Side-chain substitutions in a minibinder against NapD

The surface covered by this binder was mainly a face of β-strands on the chaperone NapD from Rhodospirillales, with nonpolar side chains in the middle and charged ones around the rim. All structures and outcomes here are computed predictions, and none comes from a binding experiment.

Target sequence: MLEGKQSIISRSRRAFIRGRTPHVASLLVQAWPDGIVATEAALNAIPGVESHGAAGPGKLIVTIDVDDDTGLVEAVSRIEAAKGVITVSLVYHQMDEGDAS

Starting 67-residue binder: SRRDLLRRIVEKMKQEYPDFSEEVEEIAEEILENIEKLGISDEDLQAFLIVGVPKLMKIRVRRRLRQ

Backbone model:
């Protein structure tokens, strides 16, 4: 569970001095259907996170668009902790090695 | 077949964003690889291709145009 987050953090620590490492990711989030509207609203309140509607009962397609590794770690953590969330599956993840632009 | 459906969806996305068809293809290929590892259902895979790929492509394009 945390090993994937630590791997991302480890790579970012080498880039930390240079500023930022942008991340784009997408997750499949399973949540209790009874509270899905409130769950989706909570996810959309997380910086860099957007829910794009249900993929089926209790399933949300969620994207993360953040500018650094700290933002990614916090986004994933807050998604996992959001009320009603049961599981989170990382489906897509891309890191850009950004210049200090 | 499953592969035929997925390819049709990917090709439709590439036609929707012709200037960025390479990015659409790259996103779709990674999703397909992760699906095999994650055991995600065919229904979830279709949803990711139809809903997720365009959103991810738009995010990546927006970032490239700003860089």
């Amino acid at each position: 569970m945390l090993e994937g987050k630590q791997s991302i953090i480890s790579r970012s620590r080498r880039a930390f001095i240079r500023g930022r490492t942008p991340h784009v990711a997408s997750l499949l989030v399973q949540a209790w259907p009874d509270g899905i509207v409130a769950t989706e609203a909570a996810l959309n309140a997380i910086p860099g996170v957007e829910s794009h509607g249900a993929a089926g009962p209790g399933k949300l397609i969620v994207t993360i668009d953040v500018d650094d590794d700290t933002g990614l770690v916090e986004a994933v953590s807050r998604i996992e902790a959001a009320k009603g969330v049961i599981t989170v599956s990382l489906v897509y993840h891309q890191m850009d090695e950004g210049d200090a632009s | 077949s499953r592969r035929d459906l997925l390819r049709r969806i990917v090709e439709k996305m590439k036609q929707e964003y012709p200037d960025f068809s390479e990015e659409v293809e790259e996103i779709a290929e990674e999703i397909l690889e992760n699906i095999e590892k994650l055991g995600i259902s065919d229904e979830d895979l279709q949803a990711f291709l139809i809903v997720g790929v365009p959103k991810l492509m738009k995010i990546r394009v927006r970032r490239r145009l700003r860089q």

In the starting model, the binder's helix 2 lay along NapD's V91 and Y92, while helix 3 crossed the strands from NapD's K59 to D65. Each variant was compared with the template, meaning the best design up to that point. All substitutions were in the binder.

1. E43Q, D44Q and K55L, all in helix 3, were computed to be strongly unfavorable. D44 had formed a salt bridge with NapD's K59, K55 had rested against its H52, and E43 had only grazed its A55. The variant could not be placed reliably on the target. Neutral glutamine cannot form that salt bridge, which may have contributed.

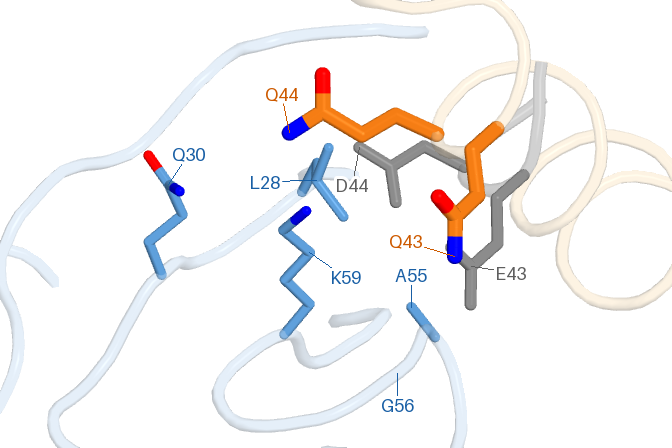
D44Q and E43Q near NapD's L28, A55 and K59, with old side chains gray, new ones orange and target residues blue. Each close-up shows one of several predicted models, with close polar atoms joined by dashes; the discussion ignores those that don't recur across predictions.

2. I27K in helix 2 was computed to be unfavorable. Isoleucine had leaned on the target's Y92, and lysine kept that contact while adding hydrogen bonds to the target's Y92 and Q94. Those bonds perhaps failed to repay the cost of partly burying a charge, and the binder's L56 and R60 each lost some packing.

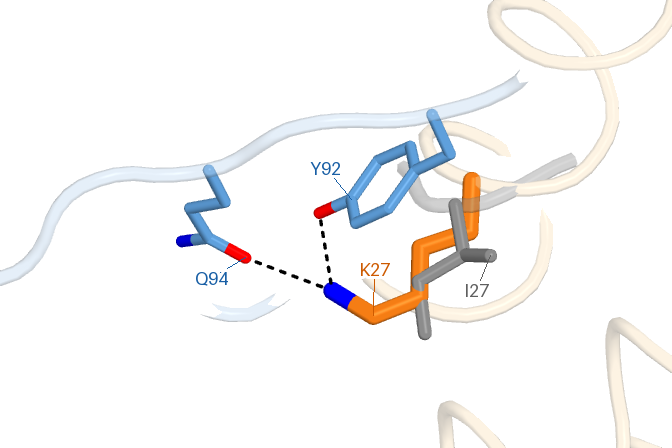
I27K with NapD's Y92 and Q94.

3. The computed effect of F48P in helix 3 was severely unfavorable. The phenylalanine had touched NapD's S26, L27, L28, I61 and V91, and with proline no dependable complex emerged. Proline removes the ring and disrupts a helical backbone, so lost packing and distortion were both plausible causes.

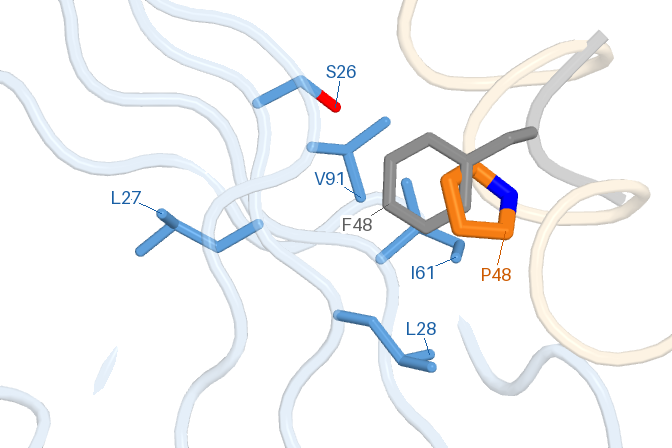
F48P among NapD's S26, L27, L28, I61 and V91.

4. Combining N34G, E36P and D44E was also computed to be very unfavorable, and the binding position became uncertain. N34 had hydrogen-bonded to the backbone of the target's V91, which a glycine has no side chain to do. E36 had no lasting contact, but proline and glycine could both have destabilized helix 2. D44E kept the charge that had paired with the target's K59.

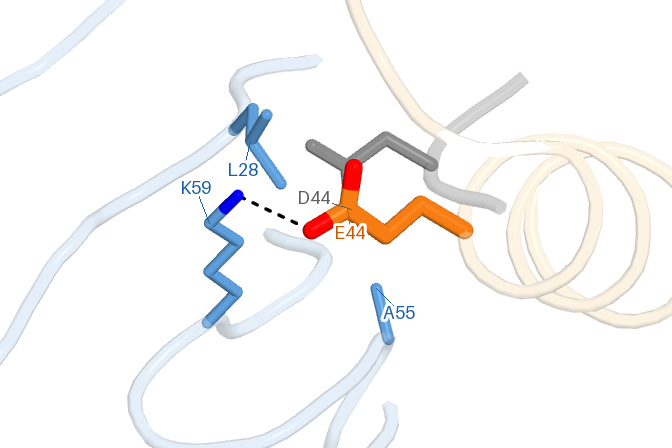
D44E near NapD's L28, A55 and K59.

5. F48Y with K55L was computed to be unfavorable. Tyrosine gained a hydrogen bond to NapD's S26 but lost contact with its L27 and L28, while L55 still met its H52. The binder's N34, L56 and R60 also lost some packing. The blame could not be divided between the substitutions.

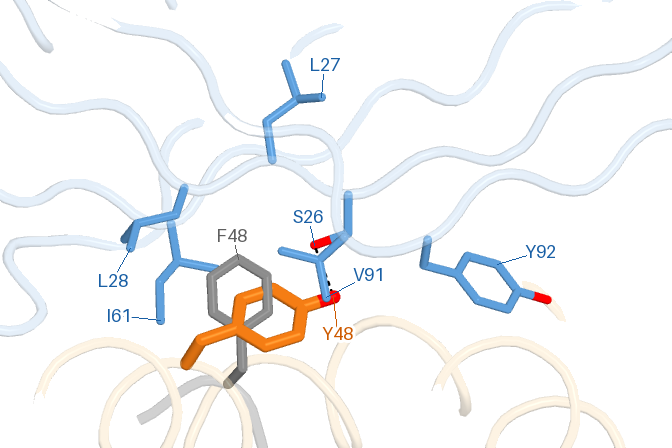
F48Y with NapD's S26, L27, L28, I61 and V91.

6. I27V and I35L, both in helix 2, were computed to be strongly favorable and gave a new template. Valine kept the contact with NapD's Y92, and L35 reached its V91, where I35 had made no consistent contact. The binder's L38 now met NapD's L28, and the binder's D44 and F48 met its A55, although D44 left L28. Fuller nonpolar coverage was a likely explanation, but neither substitution was tested alone.

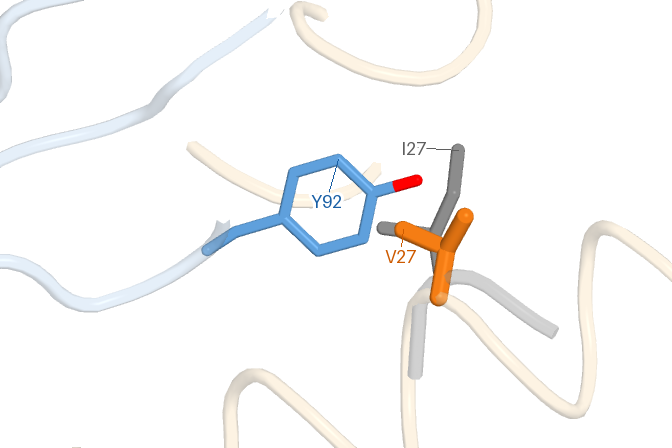
I27V beside NapD's Y92.

7. For E30Y, L38D and A47V, the computed result was highly unfavorable. Y30 lay against the target's Y92 and H93 but lacked the glutamate's hydrogen bond to the H93 backbone. D38 gave up leucine's contacts with the target's L28 and S89, while V47 still touched the target's A55. The binder's N34 lost its hydrogen bond too. Putting a carboxylate in place of a packed leucine was one probable cost.

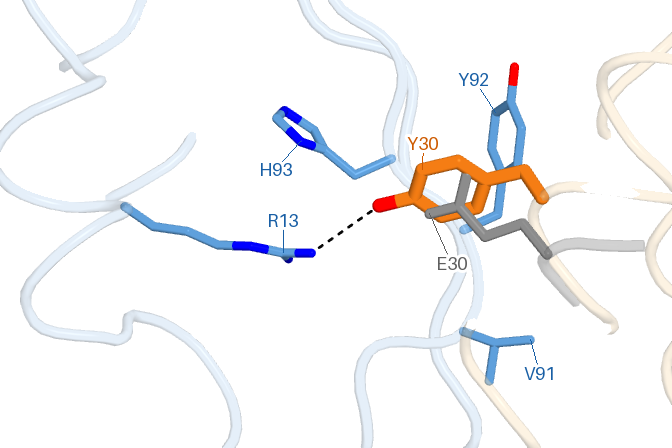
E30Y near NapD's V91, Y92 and H93.

8. R60L in helix 3 was computed to be favorable on its own and was carried forward. Arginine had hydrogen-bonded to NapD's Y92 and touched its Q94, whereas leucine settled against its V24 and Y92. A nonpolar side chain apparently suited this spot better, even though the binder's E30 lost its hydrogen bond to the target's H93.

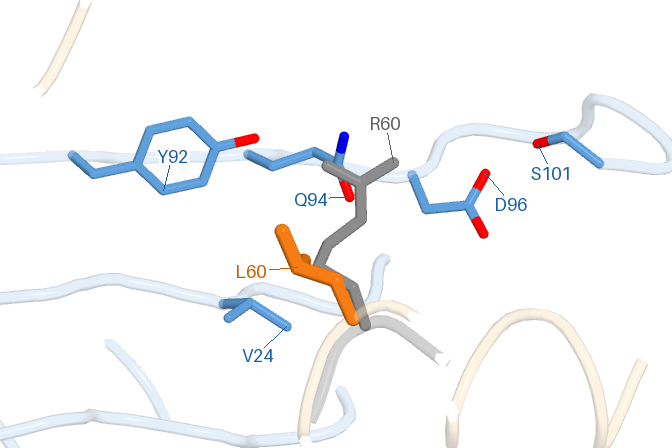
R60L with NapD's V24, Y92 and Q94.

9. Q67T, at the binder's C-terminus, was computed to be about neutral, so the template stayed. Glutamine had hydrogen-bonded to the target's D96, and threonine found no regular partner. That peripheral bond seemed to be worth little, as is common where water competes.

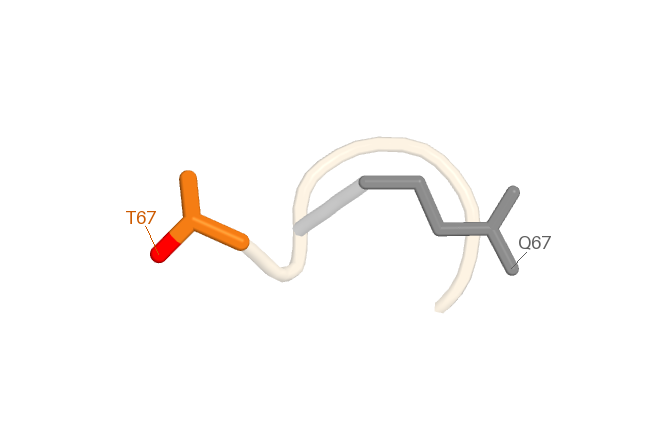
Q67T, with the old binder laid onto the new pose and no target residue near enough to draw.

10. Together, L56Y, L60Q and R64H in helix 3 were computed to be markedly unfavorable. The leucines had covered NapD's V24, S26 and Y92, while R64 had only brushed its Q94 and D96. No trustworthy pose was obtained. Crowding by tyrosine and the polarity of glutamine could each have spoiled the packing around the target's Y92.

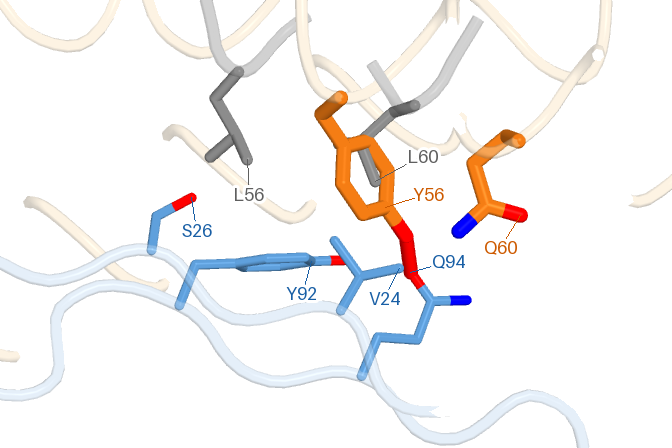
L56Y and L60Q near NapD's V24, S26, Y92 and Q94.

11. A large unfavorable effect was computed for E30N, E43F and F48I. N30 stayed against the target's Y92, and F43 found nothing to hold consistently. I48 retained the target's L28, A55 and I61 but lost its L27 and V91, suggesting that the smaller, branched side chain could not span the site.

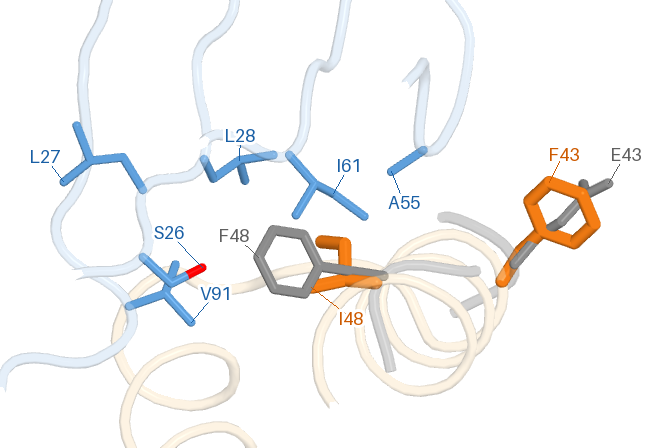
F48I and E43F near NapD's L27, L28, A55, I61 and V91.

12. E43D, F48H and R63W were computed to be unfavorable. D43 made no stable contact, and H48 kept only NapD's L28 and I61. R63 had formed salt bridges with NapD's D65 and D67 and a hydrogen bond to its V66 backbone. Tryptophan instead hydrogen-bonded to D65 and touched the target's P22, V24, Q94 and D96. That added surface apparently did not offset the losses.

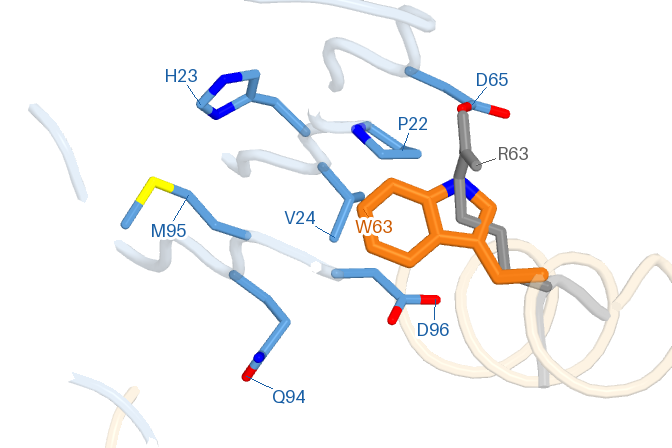
R63W with NapD's P22, V24, D65, Q94 and D96.

13. The helix 3 pair F48N and R63N was computed to be strongly unfavorable. Small, polar N48 touched only the target's I61, and N63 offered a hydrogen bond to the target's D65 in place of the salt bridges. Lost nonpolar contact and lost charge pairing may both have mattered.

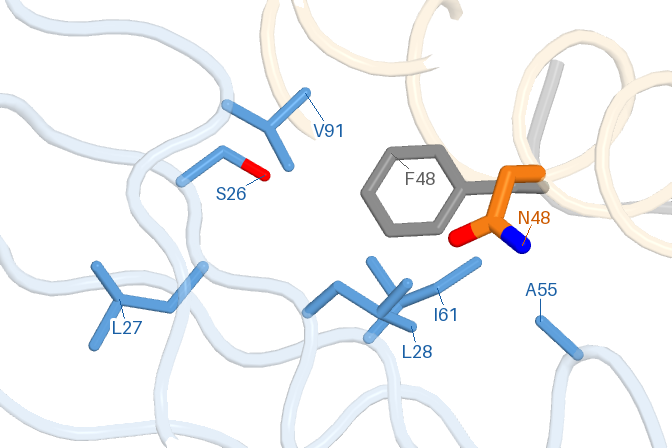
F48N among NapD's L27, L28, A55, I61 and V91.

14. L38I with E43A made little computed difference and was not adopted. Isoleucine met NapD's L28 and S89 as leucine had, and alanine, like glutamate, only skimmed its A55. The chemistry at the contacts was largely preserved, although the binder's I31 slipped off the target's Y92.

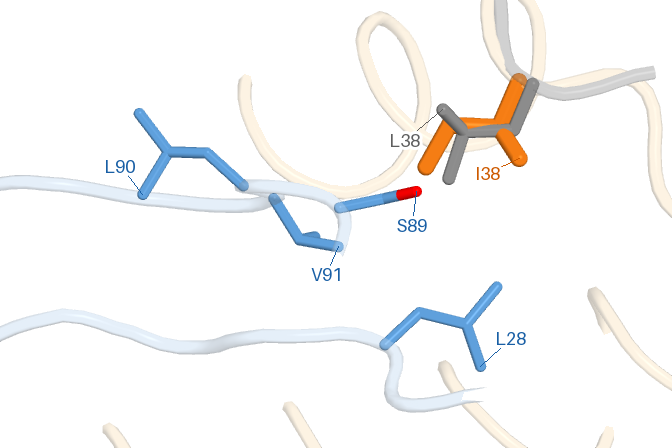
L38I with NapD's L28, S89, L90 and V91.

15. F48L alone was computed to be strongly unfavorable. Like isoleucine in variant 11, leucine kept the target's L28, A55 and I61 but missed its L27 and V91. The binder's I40 and D44 lost some packing as well. This isolated substitution suggested that being hydrophobic was not enough, and that the site needed the breadth of an aromatic ring.

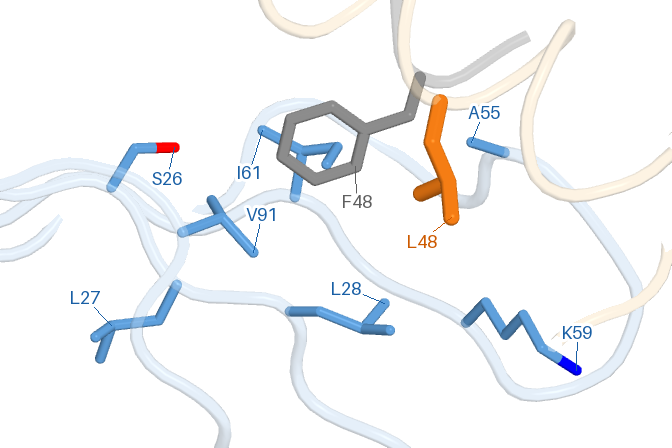
F48L among NapD's L27, L28, A55, I61 and V91.

16. F48Y with K55H was computed to be roughly neutral, leaving the template unchanged. This time tyrosine kept all of phenylalanine's contacts and hydrogen-bonded to NapD's S26 and L27 backbone, while H55 still met its H52. Tyrosine could therefore be tolerated. The contrast with variant 5 might have come from the residue at binder position 55 or from the different template.

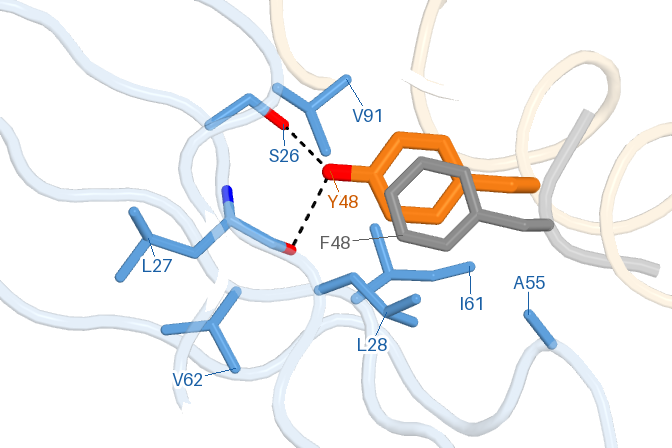
F48Y with NapD's S26, L27, L28, I61 and V91.

17. D44E, A47T and L56I in helix 3 were computed to be favorable and became part of the template. The longer E44 kept the salt bridge with NapD's K59 and also reached its G56, and T47 stayed on its A55. I56 added the target's T63 to the existing contacts with S26 and Y92. The binder's E30 regained its hydrogen bond, while F48 left the target's A55. These modest changes in shape probably improved the fit, though none could be credited separately.

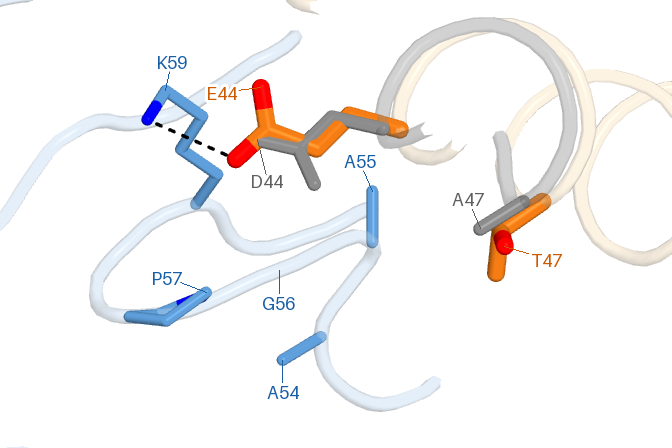
D44E and A47T near NapD's A55, G56 and K59.

18. E25R, I31Q and N34Q in helix 2 left the computed outcome about level and were not kept. Binder position 25 remained free of steady contacts, and Q31 touched NapD's V91 and Y92 as isoleucine had. Q34 still touched the target's V91 but lost the backbone hydrogen bond. A new salt bridge between the binder's R62 and the target's D65 may have compensated.

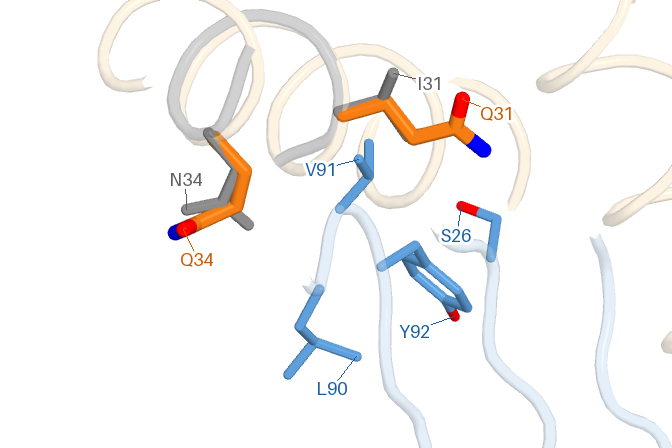
I31Q and N34Q near NapD's V91 and Y92.

The best design was variant 17, carrying I27V, I35L, D44E, A47T, L56I and R60L. It was computed to be far more favorable than the start, with a confidently modelled interface.

Final sequence: SRRDLLRRIVEKMKQEYPDFSEEVEEVAEEILENLEKLGISDEELQTFLIVGVPKIMKILVRRRLRQ

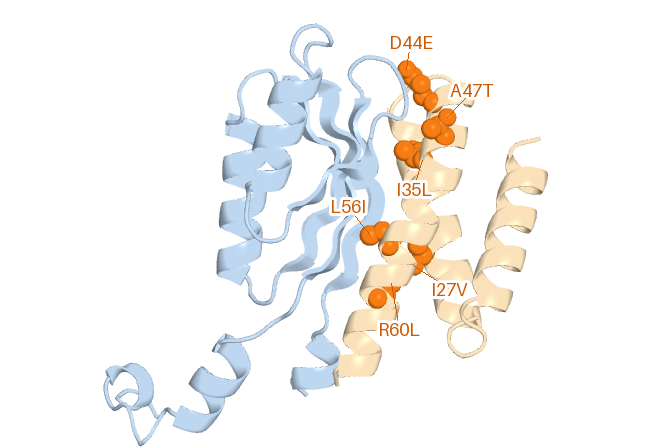
The whole final complex, with NapD pale blue, the binder pale orange and side chains that differ from the start as orange spheres.

For this target, the predictions favored a large aromatic ring at binder position 48, spanning NapD's L27, L28, I61 and V91. Phenylalanine served throughout, and tyrosine was tolerated in one setting. Around it they favored aliphatic residues at binder positions 27, 35, 38, 56 and 60, covering the target's V24, L28, V91 and Y92.

At the rim, the best models paired an acid at binder position 44 with NapD's K59, and arginine at position 63 with its D65 and D67, although neither pairing was tested in isolation. Binder positions 43 and 67 appeared to matter little. The predictions argued against smaller side chains at 48, a positive charge at 27 or 60, proline in the contacting helices, and trading nonpolar packing for extra hydrogen bonds.